# Fitting an antibody to the helical face of FliT

One glutamate on the flagellar protein FliT, from Paraburkholderia piptadeniae, is the meeting point for both chains of an antibody Fv. How should the side chains around it be chosen?

Target, FliT: MTIEALTRVVQLTHEIHDAVRQRDWLRAEMLVSERSPLLMSLTREQSPHALVMIREIQTLDEQISEAARVGLDTLTQENAKARQRIQSVRQYHAVGML

Starting design, heavy then light chain: VH: QVQLQQSDAELVKPGASVKISCKASGYTFTDYVMHWAKQKPEQGLEWIGYINPADDNTKYNEKFKGKATLTADKSSSTAYMQLNSLTSEDSAVYFCKRYLFDHWGQGTTLTVSS VL: DIQMTQSPASLSVSVGETVTITCRASENINDLLAWYQQKQGKSPQLLVYAADKLEDGVPSRFSGSGSGTQYSLKINSLQSEDFGSYYCQHVSWVSATFGGGTRLEIK

Modelled complex:
């Protein structure tokens, strides 16, 4: 729930985006799993500069969702977990961002 | 209280290498990526790349691949940029800059002269 | 990679005038944009973050605006200390792309 948690989330979100763009669904799933508890630890009280980091995360989450949608058209059942994990990124928008 | 202290100006010959340092204080060094930028006299700022001190992950502007190498030493809270095969085009002021906005080193002037 | 196109490259103006500097991004950057002022021989100093939010301690004659791919910095009633160079930056954890800069000079 610290600035350290927020900077970790920014880093992980970029890595998730890279994994989804490369269709590396297992890596994307692992990264989403690592990010989830950090997202839940964030407080509602955010500094103005922290809100910029949150905006970057939201922007990436939109890009991840679109890339996942496109990529999942051709996926097998074993990638359903990755899709579920990527869709949970959208729930982040409701947890107290801005 | 965040401070980024860069190494002193360098005067070097063409073909040499140089290593510029950026010592961080006032925050947890591994929490933020460190960016580097180049500024030639009376010209704009050009992004070189970044390093994440937590895991040594790096990314480079394509123009600087092979020219610049970014490293970090967690124990001394210091980021480094090595520039290789120097030419007069490398003469510039180099800045380290922490993510986010307002934390810049003072700049290190590099002069490449025969 | 995102490209940032800044204009004009230079301006020659008088104290008291109003100046607008523009920055265009090659794709939507969702207000992840900062403006910096740089004095000769100094490192850049933040003026505006998140496209339109004024950094603490920056005079209110500075303002940022825009969205999507088009952004502007406005300086009302220029003061003598405002001369120098100005840069926009796309704000990202993984890159720090700058506009080409605007040199603001006394007429």
């Amino acid at each position: 729930m610290t600035i350290e948690a927020l900077t970790r989330v920014v880093q992980l979100t970029h890595e998730i985006h890279d994994a989804v763009r490369q269709r590396d669904w297992l890596r994307a799933e692992m990264l989403v799993s690592e990010r989830s508890p950090l997202l839940m630890s964030l407080t509602r009280e955010q500094s103005p500069h922290a809100l910029v980091m949150i905006r970057e995360i939201q922007t990436l989450d939109e890009q991840i969702s679109e890339a996942a949608r496109v990529g999942l058209d051709t996926l097998t059942q074993e990638n359903a977990k990755a899709r579920q994990r990527i869709q949970s990124v959208r729930q982040y928008h409701a947890v107290g961002m801005l | 209280q965040v401070q980024l202290q860069q190494s002193d100006a360098e005067l070097v010959k063409p073909g040499a290498s140089v290593k510029i340092s950026c010592k961080a204080s006032g925050y947890t060094f591994t929490d933020y990526v460190m960016h580097w930028a180049k500024q030639k006299p009376e010209q704009g700022l050009e992004w070189i790349g970044y390093i994440n001190p937590a895991d040594d992950n790096t990314k480079y502007n394509e123009k600087f691949k092979g020219k610049a190498t970014l490293t970090a030493d967690k124990s001394s809270s210091t980021a480094y940029m090595q520039l290789n095969s120097l030419t007069s085009e490398d003469s510039a002021v180099y800045f380290c800059k922490r993510y986010l906005f307002d934390h810049w080193g003072q700049g290190t002037t590099l002069t490449v002269s025969s | 990679d995102i490209q940032m196109t800044q204009s004009p490259a230079s301006l020659s103006v008088s104290v008291g005038e109003t100046v607008t500097i523009t920055c265009r991004a090659s794709e939507n950057i969702n207000d992840l944009l900062a403006w910096y002022q740089q004095k000769q021989g100094k490192s850049p100093q933040l003026l505006v973050y998140a496209a339109d939010k004024l950094e603490d301690g920056v005079p209110s004659r500075f303002s940022g605006s825009g969205s999507g791919t088009q952004y502007s910095l406005k300086i009302n009633s220029l003061q003598s200390e405002d001369f120098g160079s100005y840069y926009c930056q796309h704000v990202s954890w993984v890159s720090a792309t700058f506009g080409g800069g605007t040199r603001l000079e006394i007429k």

That residue is Glu56. In the starting model, heavy-chain Tyr99 and light-chain Ser92 hydrogen-bond to it, as does the backbone of light-chain Trp93. Nearby, FliT offers a greasy patch (Pro48, Val52, Met53) beside His49, and a more polar helix carrying Glu4, Thr7, Arg8, Gln11 and Glu15. Residues are numbered sequentially along each chain, and H1–H3 and L1–L3 are the heavy-chain and light-chain binding loops. Every structure and binding outcome here is computed from predicted interfaces; none has been measured.

## Light-chain Asn30Asp, Val91Tyr and Trp93Thr

What happens when one L1 and two L3 residues change together? Asn30 bonds to Thr59 and, through its backbone, to Arg55. Val91 lies near Val52, and Trp93 covers Thr7, Val10, Gln11 and His14.

The predicted effect is strongly negative, and the working design stays as it was. The model finds no reliable placement for this variant, so new contacts can't be read. Losing the broad Trp93 surface may contribute, but the three mutations are not separated.

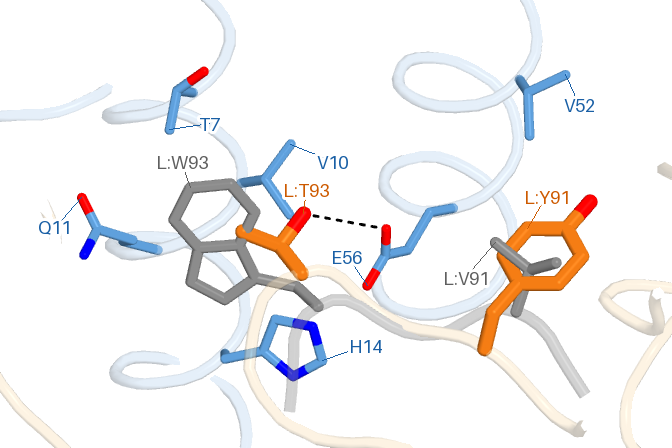
Light-chain Trp93Thr and Val91Tyr near FliT Thr7, Val10, Gln11, His14, Val52 and Glu56, with old side chains gray, new ones orange and target residues blue. Throughout, dashed lines are the polar contacts of just the one model drawn; the text counts only contacts that most of the models share.

## Light-chain Tyr49Asp

Tyr49, a framework residue, rests against Pro48 of FliT. Can a small acid take its place?

This variant is predicted to bind worse, so Tyr49 remains. Asp49 loses Pro48 and only grazes Val52. A charged side chain is probably a poor partner for this nonpolar spot.

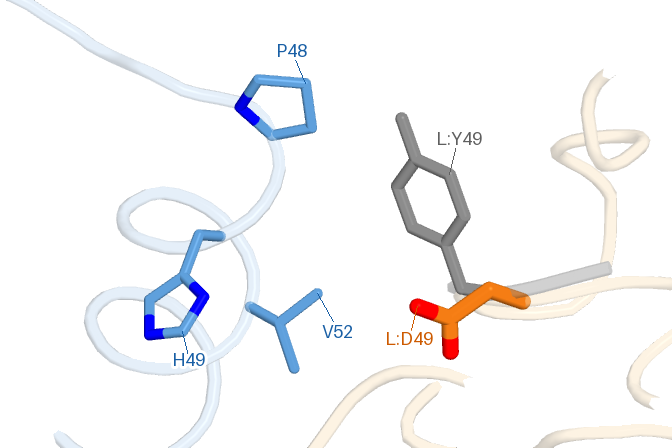
Light-chain Tyr49Asp near FliT Pro48, His49 and Val52.

## Heavy-chain Val33Phe

Val33 sits in H1 and makes only slight contact with Gln11. Is there room for an aromatic ring?

By the model, the variant is far less likely to bind, and Val33 is kept. No dependable pose emerges. Since Phe is much bulkier than Val, crowding is a plausible cause.

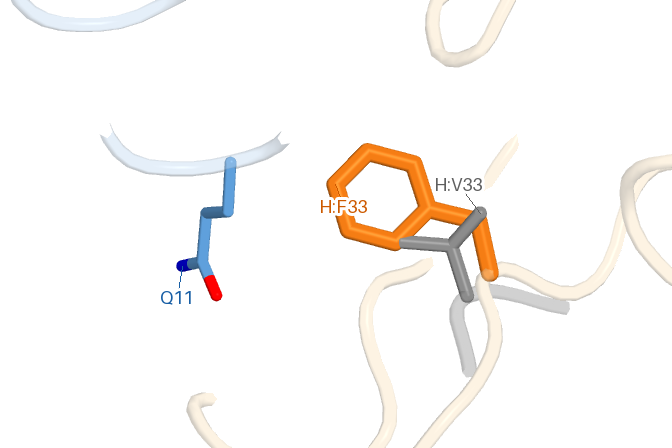
Heavy-chain Val33Phe near FliT Gln11.

## Heavy-chain Asp31Gln, Leu100Pro and Phe101Leu

In H1, Asp31 lies against Glu4, an acid beside an acid, while its backbone bonds to Thr7. In H3, Leu100 covers His49, Val52 and Met53, and Phe101 covers His49 and Val52. What do a neutral residue 31 and a reshaped H3 do?

The variant is predicted to bind better, and all three mutations enter the working design. Gln31 keeps both contacts without the like charge, which probably helps. Pro100 gives up Val52, while Leu101 adds Pro48. The mutations arrive together, so none can claim the gain alone.

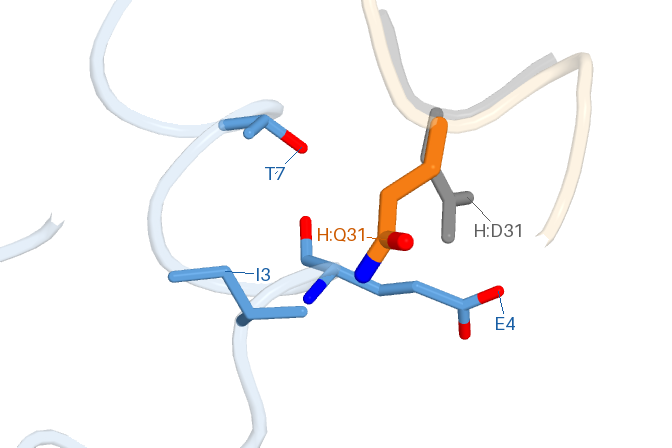
Heavy-chain Asp31Gln near FliT Ile3, Glu4 and Thr7.

## Heavy-chain Gln31His and Arg98Val, with light-chain Glu55Asp

Gln31 now touches Glu4 and Thr7, Arg98 in H3 hydrogen-bonds to His49, and light-chain Glu55 in L2 only skims Pro48. Do these three tolerate replacement?

The predicted effect is negative, and large; the working design is unchanged. His31 hydrogen-bonds to Glu4, but the backbone bond to Thr7 goes. Val98 and Asp55 hold no steady contact. Val cannot replace the hydrogen-bonding ability of Arg, a likely part of the loss, though the mutations are not tested singly.

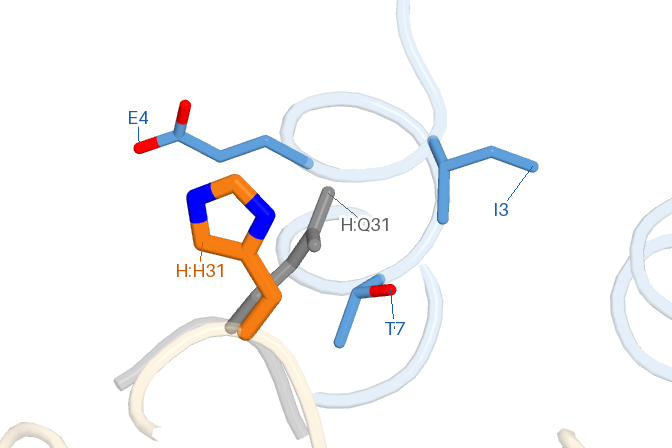
Heavy-chain Gln31His near FliT Ile3, Glu4 and Thr7.

## Light-chain Trp93Met

Trp93 in L3 lies over Thr7, Val10, Gln11 and His14, and its backbone bonds to Glu56. Does this position need a large ring, or will a slimmer greasy chain do?

The variant is more likely to bind, by the model, and Met93 joins the working design. It keeps everything except His14. Elsewhere, heavy-chain Asp55 forms a salt bridge with Arg8, and heavy-chain Tyr32 moves from Thr7 to Ile3 and His49. A flexible, less bulky side chain may let its neighbors settle better.

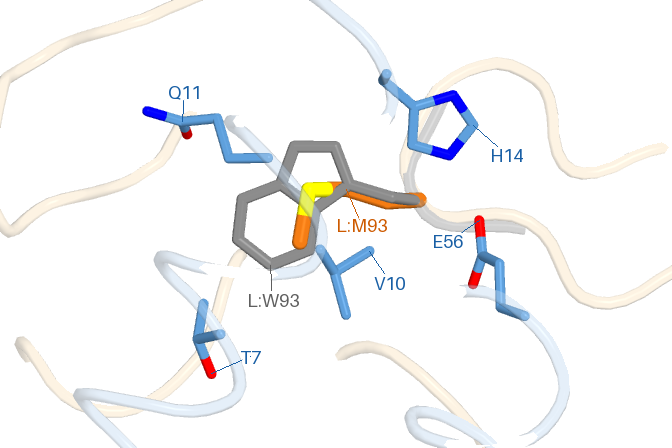
Light-chain Trp93Met near FliT Thr7, Val10, Gln11, His14 and Glu56.

## Heavy-chain Asn57Ser

Asn57 in H2 lies against Gln11. Would a shorter polar residue serve as well?

The model sees essentially no change, and Asn57 stays. Ser57 hydrogen-bonds to Gln11, while heavy-chain Asp55 loses its own bond to that residue. One polar contact seems to pay for the other.

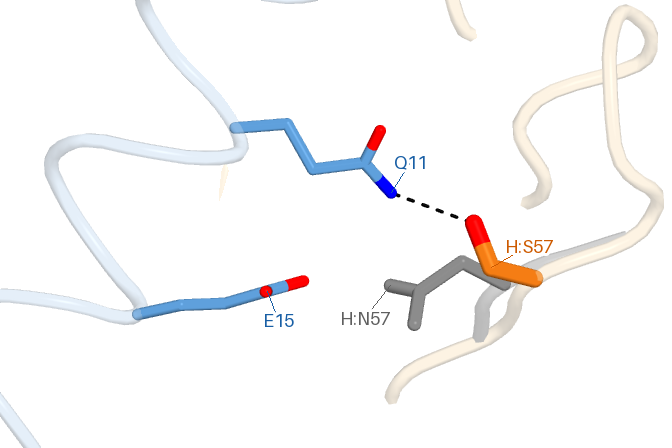
Heavy-chain Asn57Ser near FliT Gln11 and Glu15.

## Heavy-chain Arg98Glu, with light-chain Leu32Met and Ser92Arg

Arg98 is close to His49, Leu32 in L1 covers Arg55, Glu56 and Thr59, and Ser92 lies near His14 and Glu56. What follows from reversing one charge, adding another and exchanging Leu for Met?

This variant is predicted to bind much worse, so none of the mutations is kept. Yet Glu98 hydrogen-bonds to His49, Met32 repeats the contacts of Leu32, and Arg92 lies against Glu56. Heavy-chain Asp102 does lose its bond to His49, but the contacts don't explain so large a fall.

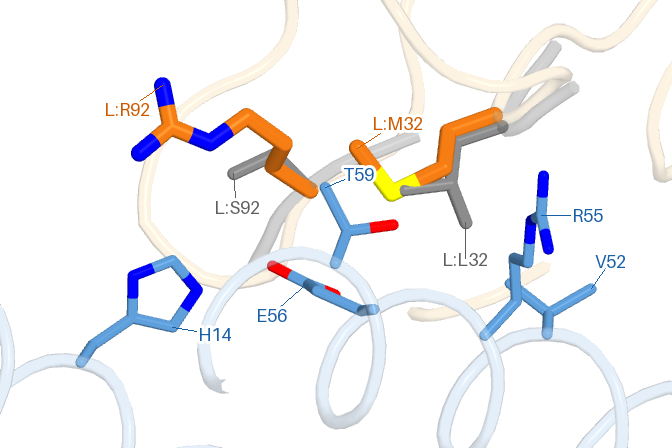
Light-chain Leu32Met and Ser92Arg near FliT His14, Val52, Arg55, Glu56 and Thr59.

## Heavy-chain Leu101Tyr, with light-chain Asn30Asp and Val94Leu

Leu101 touches Pro48, His49 and Val52. Asn30 bonds to Thr59 and, by its backbone, to Arg55; Val94 in L3 lies on His14. How does the interface take a polar ring, an acid and a longer greasy chain?

By the model, it is far less likely to bind, and the working design stands. Tyr101 drops Pro48, and Leu94 still meets His14. Asp30 keeps Thr59 but loses Arg55 and comes close to Glu62, where like charges probably repel. The share owed to each mutation is unknown.

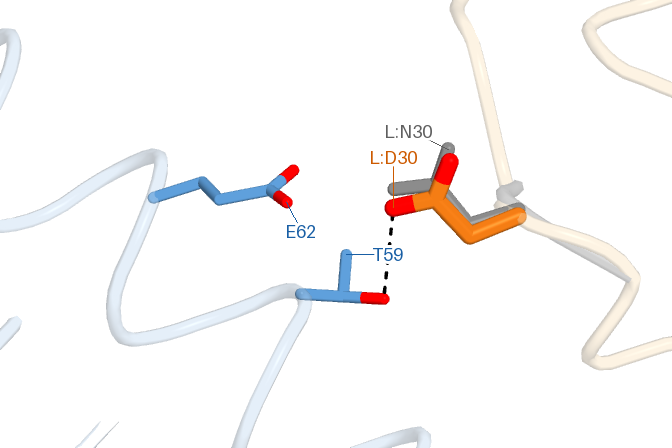
Light-chain Asn30Asp near FliT Thr59 and Glu62.

## Heavy-chain Ala54Ser and Leu101Phe, with light-chain Ala96Pro

Ala54 in H2 merely brushes Glu4, Leu101 covers Pro48, His49 and Val52, and Ala96 in L3 has no steady target contact. Can such modest changes matter?

The predicted effect is positive, and all three mutations are carried forward. Phe101 holds the same three residues as Leu101, while positions 54 and 96 touch FliT no more than before. The new contacts lie elsewhere: heavy-chain Lys59 forms a salt bridge with Glu15, and Arg98 bonds to His49. Those favorable pairings may account for the gain, but which mutation brings them is unresolved.

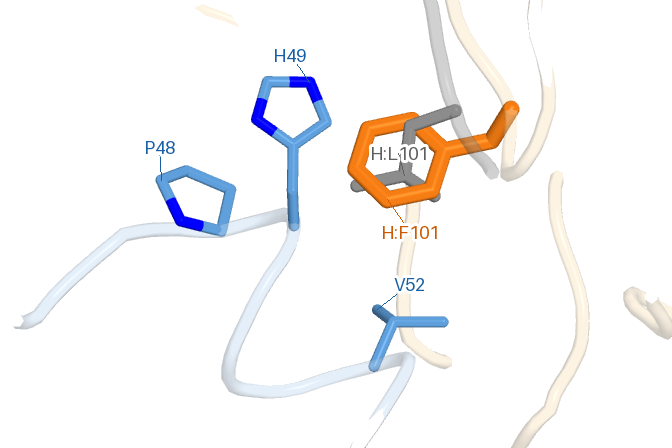
Heavy-chain Leu101Phe near FliT Pro48, His49 and Val52.

## Heavy-chain Val33Pro and Pro100Gly, with light-chain Met93Tyr

Val33 grazes Thr7 and Gln11, Pro100 covers His49, and Met93 spans Thr7, Val10 and Gln11. What if two loop backbones and a central side chain change at once?

A large loss is predicted for binding, and the working design is retained. Tyr93 gains His14 and a hydrogen bond to Gln11, and Pro33 lies on Thr7. Gly100, with no side chain, loses its hold on His49. That may be part of the cause, but the trio can't be untangled.

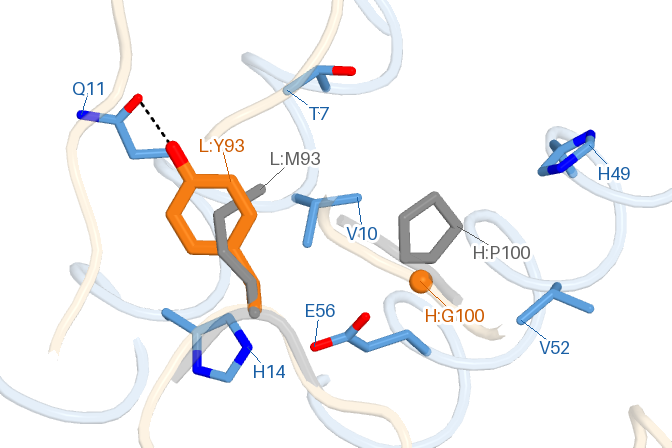
Light-chain Met93Tyr and heavy-chain Pro100Gly near FliT Thr7, Val10, Gln11, His14, His49, Val52 and Glu56.

## Heavy-chain Tyr99Leu and Pro100Leu, with light-chain Asn30Arg

Tyr99 in H3 lies on Met53 and Glu56 and hydrogen-bonds to the latter. Pro100 covers His49, and Asn30 bonds to Thr59. Can greasy residues and a positive charge stand in?

The variant is predicted to bind far worse, and nothing is adopted. The model can't place it with confidence. Leu cannot make the side-chain hydrogen bond available to Tyr, one possible reason among three mutations.

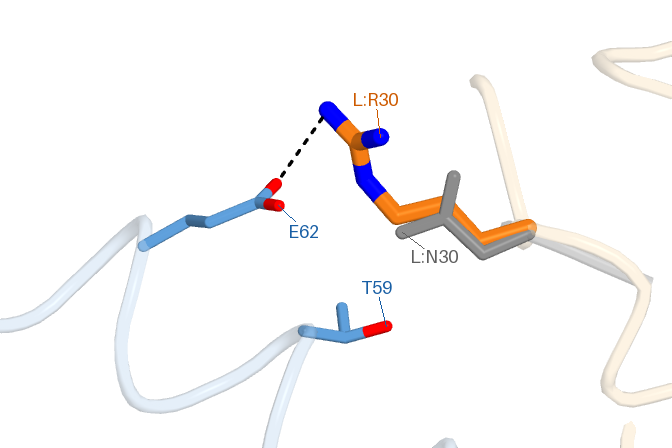
Light-chain Asn30Arg near FliT Thr59 and Glu62.

## Heavy-chain Phe101Tyr

Phe101 meets Pro48, His49 and Val52. Does adding a hydroxyl to the ring alter binding?

Hardly at all, by the model, so Phe101 remains. Tyr101 loses Pro48 but keeps the other two. Heavy-chain Tyr32 gains a hydrogen bond to His49 as Arg98 loses one, so gains and losses appear to offset.

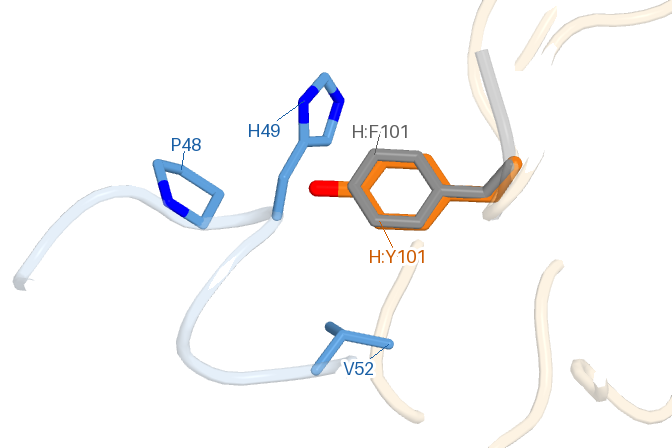
Heavy-chain Phe101Tyr near FliT Pro48, His49 and Val52.

## Heavy-chain Gln31Asp, with light-chain Ser92Phe and Met93Trp

Gln31 touches Ile3 and Glu4, with a backbone bond to Thr7. Ser92 hydrogen-bonds to Glu56, and Met93 covers Thr7, Val10 and Gln11. Does an acid paired with two large rings improve matters?

The predicted effect is negative, and the working design keeps its residues. Phe92 reaches His14, Glu56 and Leu60, and Trp93 recovers His14, so contact area is not what is missing. Asp31 again sets like charge beside Glu4, and the Ser92 bond is gone; either may contribute.

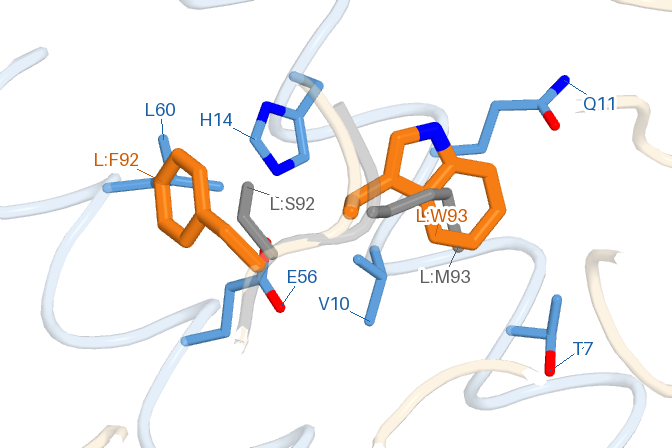
Light-chain Met93Trp and Ser92Phe near FliT Thr7, Val10, Gln11, His14, Glu56 and Leu60.

## Heavy-chain Tyr99Gly

Tyr99 holds Met53 and Glu56. How much depends on this one side chain?

A great deal, it seems: the variant is far less likely to bind, by the model, and Tyr99 stays. No trustworthy pose remains. Gly removes both the ring and its hydrogen-bonding group.

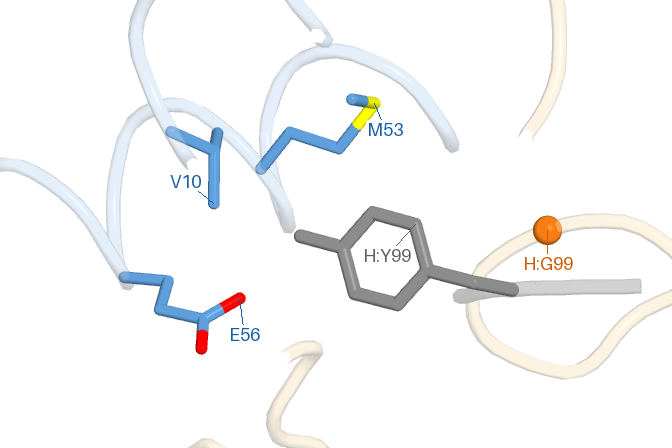
Heavy-chain Tyr99Gly near FliT Val10, Met53 and Glu56.

## Heavy-chain Ser54Thr

Ser54 only brushes Glu4. Does one extra methyl group count?

Predicted binding is about level, and Ser54 is kept. Thr54 has no steady contact, although heavy-chain Thr30 gains a hydrogen bond to Glu4. A small change at the rim plausibly has little effect.

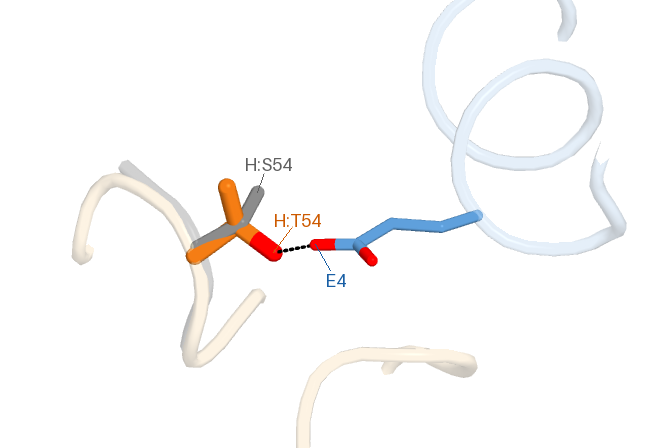
Heavy-chain Ser54Thr near FliT Glu4.

## Heavy-chain Tyr32Phe and Asn57His, with light-chain Leu32Tyr

Heavy-chain Tyr32 covers Ile3 and His49, and Asn57 lies on Gln11. Light-chain Leu32 covers Val52, Arg55, Glu56 and Thr59. Do more hydrogen bonds at the last two positions help?

This variant is predicted to bind worse, and the working design is unchanged. His57 does bond to Glu15, and light-chain Tyr32 bonds to Thr59 and the backbone of Arg55, but loses Val52. Trading a greasy contact for polar ones may be a poor exchange here, though the mutations are not separated.

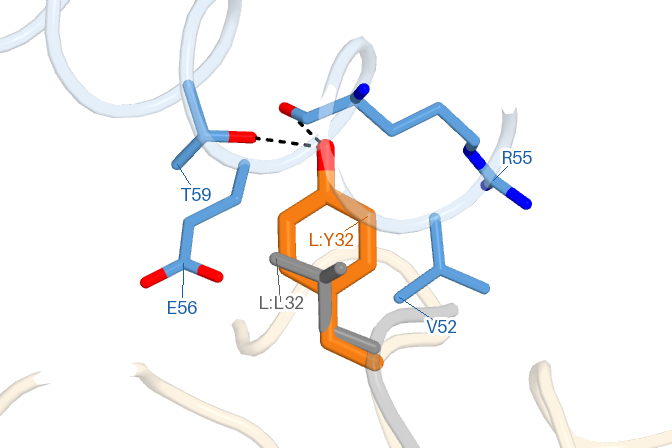
Light-chain Leu32Tyr near FliT Val52, Arg55, Glu56 and Thr59.

## The final design

The working design now stands as the overall best, with a large predicted advantage over the start. It carries heavy-chain Asp31Gln, Ala54Ser and Leu100Pro, and light-chain Trp93Met and Ala96Pro. Heavy-chain residue 101 is Phe again, as at the outset.

Final design, heavy then light chain: VH: QVQLQQSDAELVKPGASVKISCKASGYTFTQYVMHWAKQKPEQGLEWIGYINPSDDNTKYNEKFKGKATLTADKSSSTAYMQLNSLTSEDSAVYFCKRYPFDHWGQGTTLTVSS VL: DIQMTQSPASLSVSVGETVTITCRASENINDLLAWYQQKQGKSPQLLVYAADKLEDGVPSRFSGSGSGTQYSLKINSLQSEDFGSYYCQHVSMVSPTFGGGTRLEIK

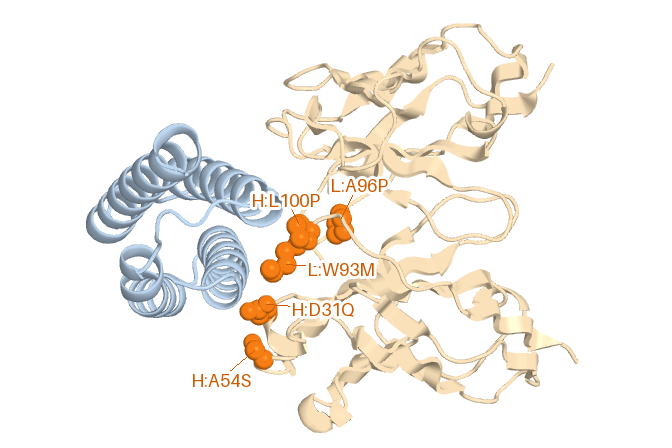
The whole final complex, with FliT pale blue, the antibody pale orange and the side chains that differ from the start shown as orange spheres.

## What this face of FliT wants

The predictions favor heavy-chain Tyr99 most clearly: removing its side chain alone is very costly, so an aromatic residue able to hydrogen-bond suits Met53 and Glu56. Heavy-chain Val33 should not become Phe, and light-chain Tyr49 is preferred to Asp beside Pro48.

At light-chain position 93, a flexible, greasy Met is favored over Trp, while its backbone holds Glu56. Heavy-chain position 101 takes Phe or Tyr about equally, against the patch around His49 and Val52.

Other lessons are less certain because mutations came together. Near Glu4, neutral Gln31 appears preferable to Asp. Heavy-chain Pro100 and Arg98, and light-chain Asn30, Leu32 and Ser92, are best left alone, since every variant changing them from the working design's residue fares worse, always in company. Heavy-chain positions 54 and 57 tolerate small polar residues.

Charge is best matched across the interface: heavy-chain Asp55 with Arg8, Lys59 with Glu15, and light-chain Asp31 with Arg55. Avoid adding acids near Glu4 or Glu62, and don't assume that more contacts mean better predicted binding.